# Swapping side chains in a minibinder against RHOM_07340

The target is the putative bacterial regulatory protein RHOM_07340.

Target sequence: MAGLINIGFGNMVNTDKIISIISSDSAPAKRLIQRGKETETLIDATQGRRTKSVIFTENNKIILSALQPETLAGRFNGNTAEDYDDAKE

Starting minibinder: QFPASQFKSAEEFLQYQLKRMEDLLAELKKSGDPFKRSVRLLYNELKDEDSAEDALAIAQFEFRFFRSEGLTDELFLELADEVDAYMQ

Here is the predicted structure of the unmutated complex.
């Protein structure tokens, strides 16, 4: 079963379709956003809040999220961030 | 009966919420609660947000989402209710 993750404000994305999650401050993210605007494949899931992440999908959709890449990656991976946090206990 | 009026700004309320989330994280870690990781991820998200208004909007939705997914810890439920009351 493909998993869905919440990318903010009730917007769900199929994890099987995610290619990359990129910080909005990076040059690759800025190029993806521009491509999304030019090709009308940009999906704004931020509810008007500051964009922190750009999600690129298998069907060439470019999705803007107000959640940090670390938050989205943590939801995507499930268990690997727990090992990092447990080391701090 | 949360007294939201005691906070001078969204920033002050957010800092109050973040401190109480630290207590929640300690509680969930000690109990081994399955929501521990989700709450910690949200805490880091909110702590790093430059806009308190945006942080509270994110918190409001994410707390409602956690509640719908079955997080029933009493401290968490207090935090969720307080954000809902503040954001009215």
């Amino acid at each position: 079963m493909a998993g869905l993750i919440n990318i903010g404000f009730g917007n769900m994305v199929n994890t099987d379709k995610i290619i990359s999650i990129i910080s909005s401050d990076s040059a690759p993210a800025k190029r993806l956003i521009q491509r999304g605007k030019e090709t009308e494949t940009l999906i704004d899931a931020t509810q008007g809040r500051r964009t922190k992440s750009v999600i690129f999908t298998e069907n060439n959709k470019i999705i803007l999220s107000a959640l940090q890449p670390e938050t989205l990656a943590g939801r995507f991976n499930g268990n690997t961030a727990e090992d990092y946090d447990d080391a701090k206990e | 009966q949360f007294p939201a009026s005691q906070f001078k700004s969204a920033e002050e309320f957010l800092q109050y919420q973040l401190k109480r989330m630290e207590d929640l994280l300690a509680e969930l870690k000690k109990s081994g609660d399955p929501f521990k990781r989700s709450v910690r991820l949200l805490y880091n998200e909110l702590k790093d947000e430059d806009s308190a208004e945006d942080a509270l909007a994110i918190a409001q939705f994410e707390f409602r989402f956690f509640r719908s997914e079955g997080l029933t810890d009493e401290l968490f439920l207090e935090l969720a209710d307080e954000v809902d009351a503040y954001m009215q």

Nothing here is measured: all structures and binding outcomes are computational predictions.

## R40Y/E45L

Both swaps sit in the binder's helix 2. R40 has no lasting target contact, while E45 forms a salt bridge with target K52, rests against L67 and Q68, and hydrogen-bonds to Q68 and T71. Modelled with the target, this mutant is seemingly a much weaker binder. It has no reliable placement. Losing E45's contacts is a plausible cause, though the swaps are not separated here.

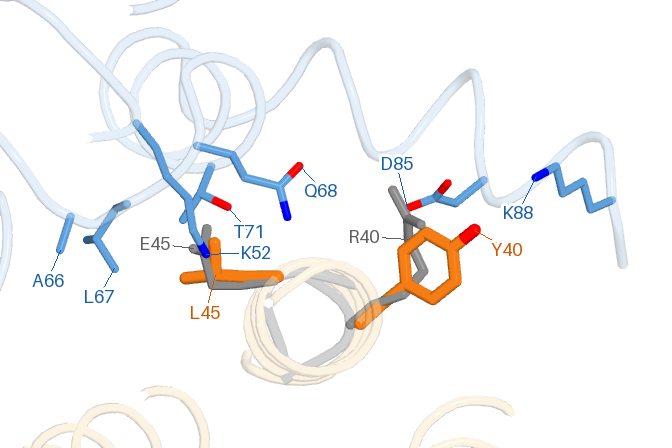
R40Y/E45L overlaid on the earlier pose, with old side chains gray, new ones orange, and target residues including K52, Q68 and T71 blue. Here and below, any dashes link polar atoms that lie close in one sampled model; a bond that most other predictions lack is treated as absent in the text.

## E45S

This mutant changes only binder E45, the partner of target K52, Q68 and T71. Per the model, E45S probably lowers affinity sharply. No convincing pose emerges. Serine is polar, but likely too short to reach the hydrogen-bonding groups around target Q68.

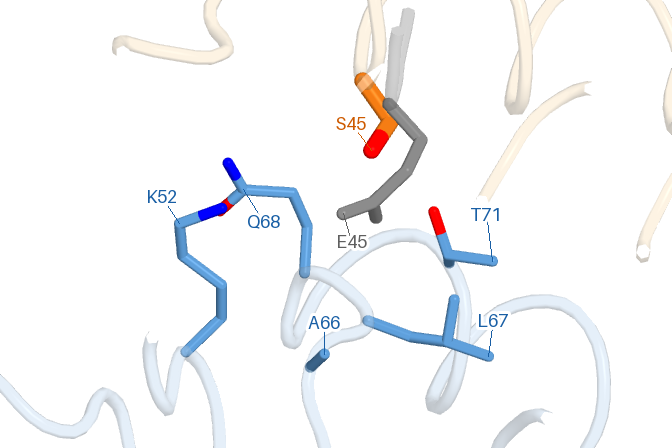
E45S beside target K52, A66, L67, Q68 and T71.

## I58S

I58, in the binder's helix 3, leans on target L67. Carrying I58S, the predicted complex appears far less stable than the baseline. Its geometry is uncertain, but a small hydroxyl side chain presumably covers that leucine poorly.

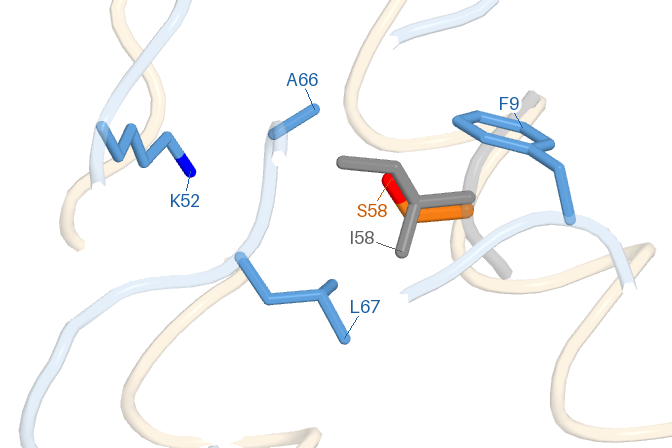
I58S overlaid on the earlier pose, near target F9, A66 and L67.

## F61R

Further along helix 3, binder F61 lies against target loop residues F9 and G10. Following F61R, the binder is expected to bind much less tightly. The model cannot place it with confidence. A long, positively charged side chain may be hard to accommodate against this uncharged stretch of loop.

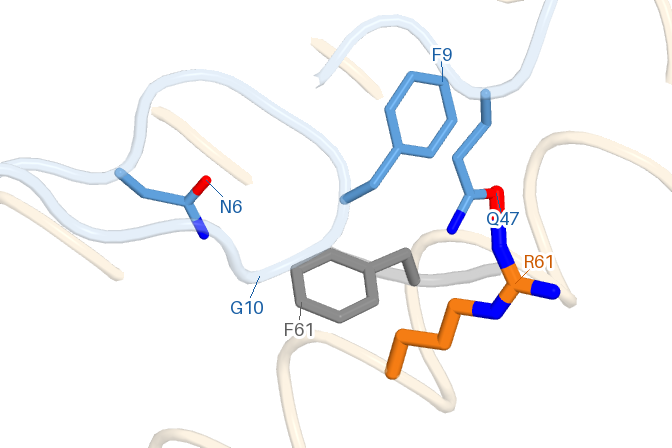
F61R with target N6, F9, G10 and Q47.

## D54H

D54, early in binder helix 3, rests against target R49 and forms a salt bridge with it. In the prediction, D54H looks like a far worse binder than the baseline. No dependable pose is found. Histidine is mostly neutral, so it probably gives up the attraction to the arginine.

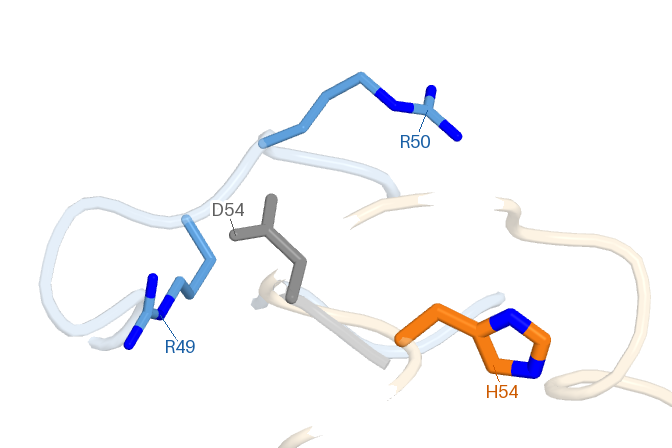
D54H overlaid on the earlier pose, beside target R49 and R50.

## F65Y

Binder F65, in helix 3, touches target N6 and M12. The F65Y mutant, modelled in complex with the target, is seemingly a stronger binder, and it becomes the baseline.

Tyrosine keeps the same neighbors, while binder E45 loses the hydrogen bond from its own backbone to target Q68. A ring with a polar tip may suit a site beside asparagine, but the contacts do not explain the gain.

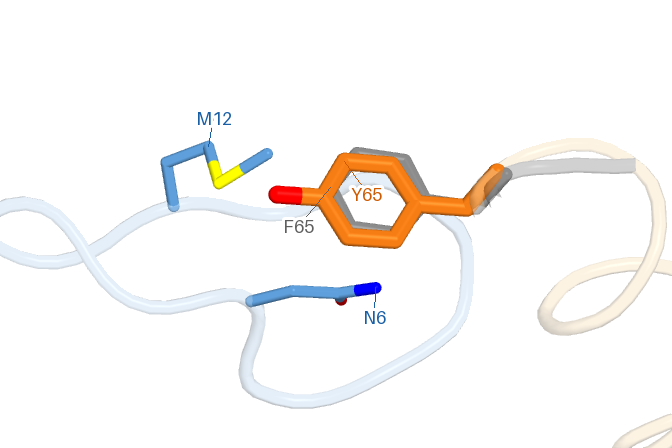
F65Y next to target N6 and M12.

## R40D

With Y65 in place, this swap reverses the charge of binder R40, which has no consistent target partner. Per the model, R40D probably lowers affinity a great deal.

Aspartate finds no partner either, but the interface shifts. Binder L41 moves from target G74 to E70, and binder D48 pairs with target R50. Hydrogen bonds from binder R37 to target G74 and from binder E62 to target N6 disappear. The cost may therefore be indirect, with the new charge favoring a poorer fit.

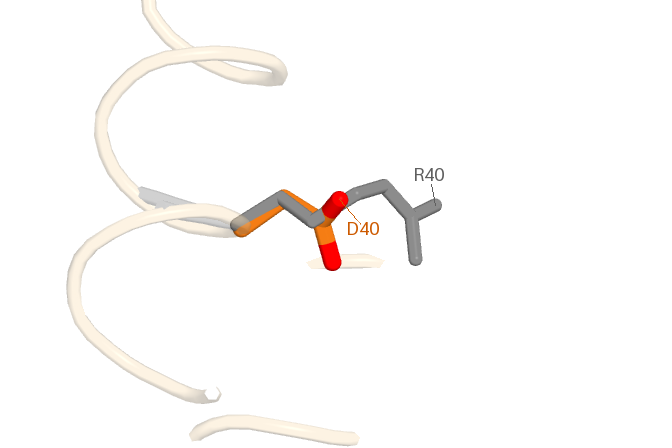
R40D with the old binder overlaid on the new pose and no target residue close enough to draw.

## R37I

In the baseline, R37 of binder helix 2 hydrogen-bonds to the backbone of target G74, touches E82 and forms a salt bridge with D85. With R37I, the computed complex appears much less stable. Its arrangement is unresolved. A branched hydrocarbon is likely a poor match for these acidic neighbors.

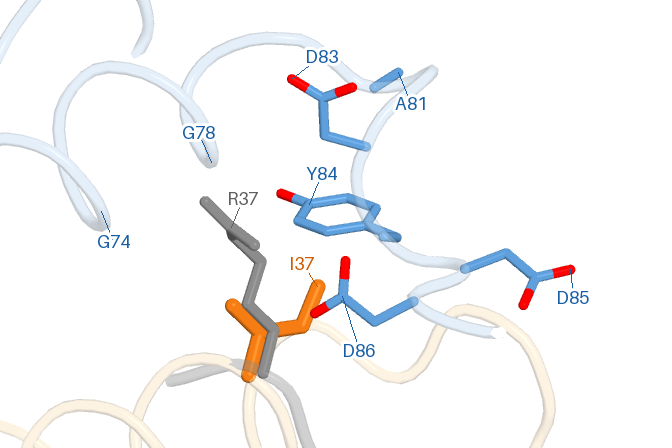
R37I with nearby target residues, including G74, Y84 and D85.

## E53Y/E62Q

These swaps remove negative charges from binder helix 3. E53 only grazes target R49, whereas E62 hydrogen-bonds to target N6 and forms a salt bridge with R75. Following E53Y/E62Q, the binder is predicted to hold the target far less tightly. It settles into no clear pose. The lost charge opposite target R75 is a reasonable suspect, although the new tyrosine could contribute.

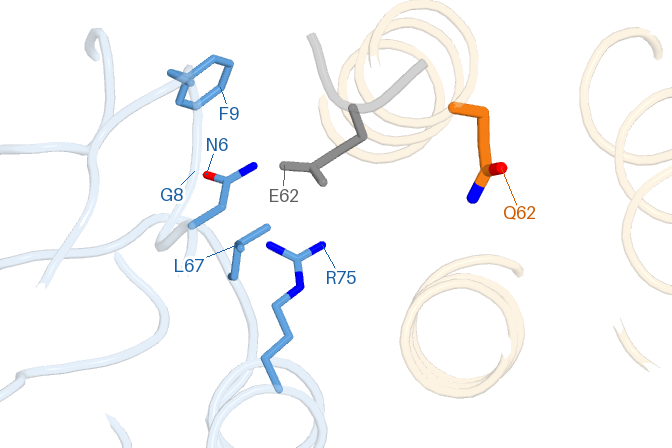
E62Q overlaid on the earlier pose, near target N6, L67 and R75.

## R37K

Lysine now replaces binder R37, the arginine contacting target G74, E82 and D85. As modelled, R37K looks like neither a better nor a worse binder, and the baseline keeps arginine.

Lysine still touches target E82 but loses the hydrogen bond and salt bridge. Set beside R37I, this suggests that a long, positive side chain matters more than those particular bonds.

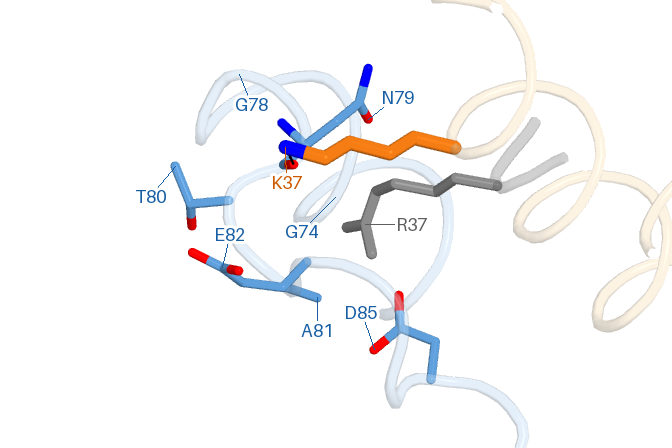
R37K among target residues including G74, E82 and D85.

## I58L/F61M

In the baseline, binder I58 contacts target F9 and L67, and binder F61 also meets F9. Modelled with the target, I58L/F61M is seemingly a far weaker binder. No trustworthy pose results. Both replacements are hydrophobic, so shape may be the problem, though neither swap can be blamed individually.

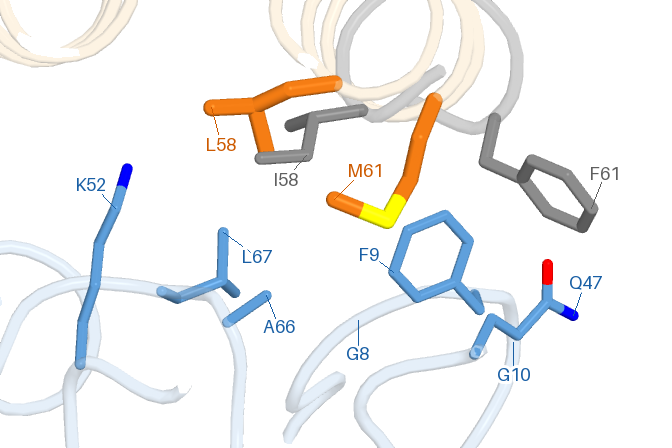
I58L/F61M near target F9, G10, A66 and L67.

## F61W/E62Q

This mutant enlarges the binder ring facing target F9 and neutralizes the glutamate facing target N6 and R75. Per the model, the pair probably reduces affinity steeply. The binder's position is uncertain. Crowding by tryptophan, loss of the salt bridge, or both could be responsible.

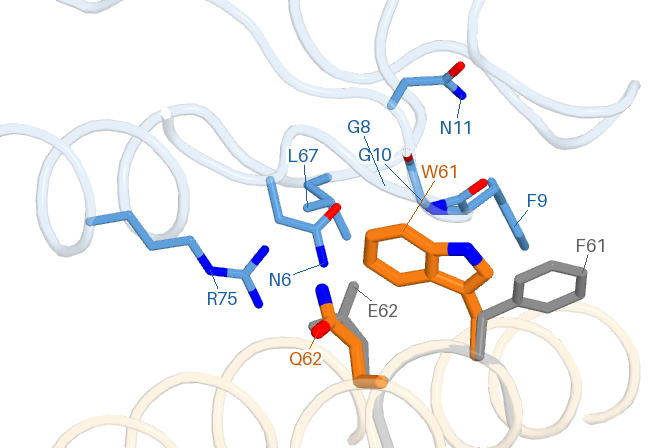
F61W/E62Q overlaid on the earlier pose, near target N6, F9 and R75.

## E45Q/F61S

Binder E45, which pairs with target K52 and contacts L67, Q68 and T71, becomes a neutral amide. Binder F61, against target F9, shrinks to serine. Carrying E45Q/F61S, the predicted complex appears more stable than the baseline, so both swaps are kept alongside F65Y.

Q45 hydrogen-bonds to the backbone of target A66 and rests against Q68. S61 still touches target F9 and now hydrogen-bonds to its backbone. Elsewhere, binder L41 shifts from target G74 to E70, binder E62 meets target L67, and binder Y65 meets target R75. Binder R37 and E62 lose their hydrogen bonds to target G74 and N6, respectively.

Bonding to the exposed backbone of these loops may more than repay the lost salt bridge and ring. Neither swap is tested alone, so the credit belongs to the pair.

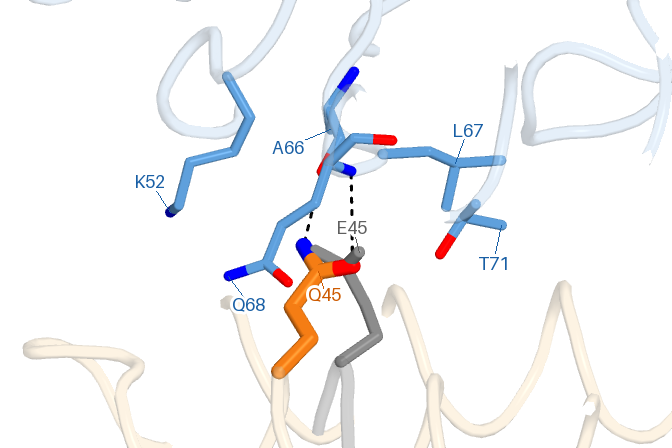
E45Q with target K52, A66, L67, Q68 and T71.

## R40A

In this baseline, binder R40 only brushes target Y84 and D86. Following R40A, the binder is expected to bind more tightly, and the swap carries forward. Alanine makes no persistent contact, so the contacts offer no clear reason. It may remove unneeded bulk without adding aspartate's negative charge, though R40D was tested on a different baseline.

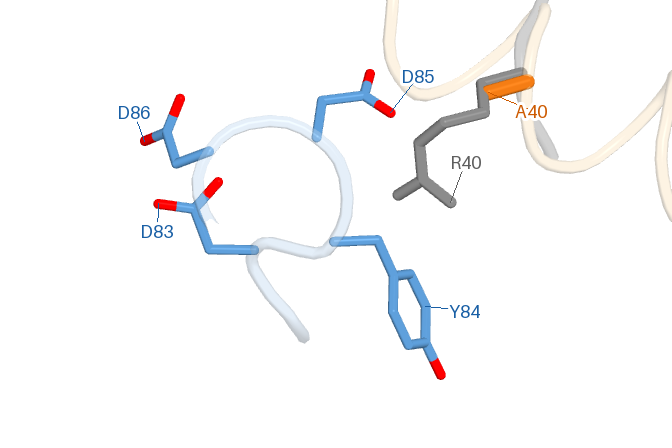
R40A near target D83, Y84, D85 and D86.

## L41M/A57Q

Binder L41, in helix 2, touches target E70 and hydrogen-bonds through its backbone to Q68. Binder A57, in helix 3, sits against target R49. In the prediction, L41M/A57Q looks like a much worse binder than the baseline.

Methionine contacts target E70 and T71, but the backbone hydrogen bond is gone, and glutamine only skims target F9 and R49. Either longer side chain might disturb a close fit.

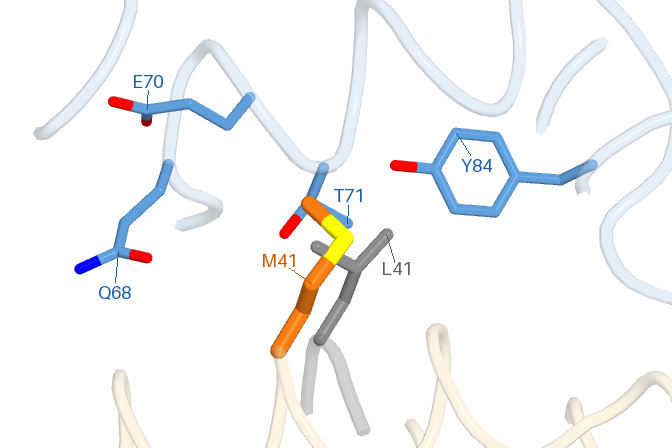
L41M beside target Q68, E70, T71 and Y84.

## E62Y

Binder E62 now lies against target L67 while keeping its salt bridge with R75. The E62Y mutant, modelled with the target, is seemingly a much weaker binder. It cannot be placed reliably. Tyrosine adds bulk and removes charge, and the poor predictions for both E62Q mutants are consistent with the charge mattering.

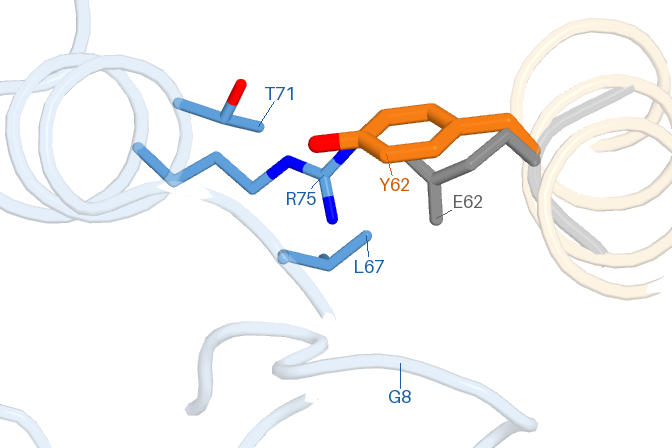
E62Y overlaid on the earlier pose, near target G8, L67, T71 and R75.

## What this target wants from a binder

The best design in the series carries R40A/E45Q/F61S/F65Y. It is predicted to bind far better than the start, with a confidently modelled interface.

Final sequence: QFPASQFKSAEEFLQYQLKRMEDLLAELKKSGDPFKRSVALLYNQLKDEDSAEDALAIAQSEFRYFRSEGLTDELFLELADEVDAYMQ

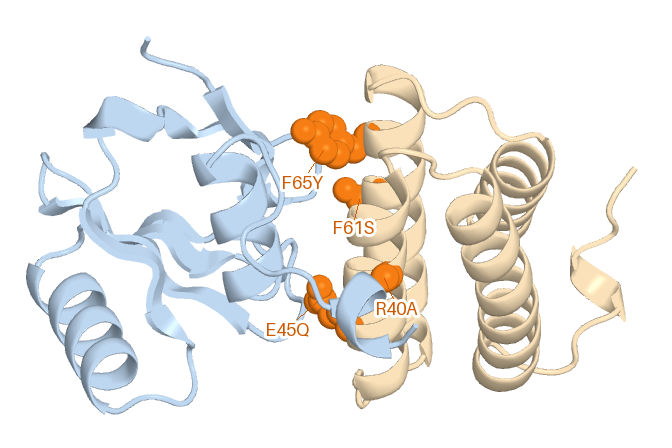
The final complex, with the target pale blue, the binder pale orange, and the R40A/E45Q/F61S/F65Y side chains as orange spheres.

The predictions favor acidic side chains opposite the target's basic ones. Binder D54 pairs with target R49 and binder E62 with target R75, and every mutant replacing either fares much worse. Binder loop residues E49 and D50 pair with target K52 and R50, though neither is varied. At binder position 37, a long, positive side chain is preferred, and the final arginine reaches target E70 and Y84.

Against the target's loops, the predictions favor neutral hydrogen bonding, with binder Q45 and S61 taken together. Q45 reaches the backbone of target A66 and Q68, and S61 that of F9. They also favor tyrosine at binder position 65, against target N6 and R75, and alanine at position 40. Binder L41, A57 and I58 seem best retained, although the first two are only changed together and I58 is not among the final contacts.

The modelled binder does poorly with aspartate at 40, isoleucine at 37, serine at 45 or 58, or arginine at 61. Similar chemistry is no guarantee either: even the conservative I58L/F61M pair carries a large predicted cost.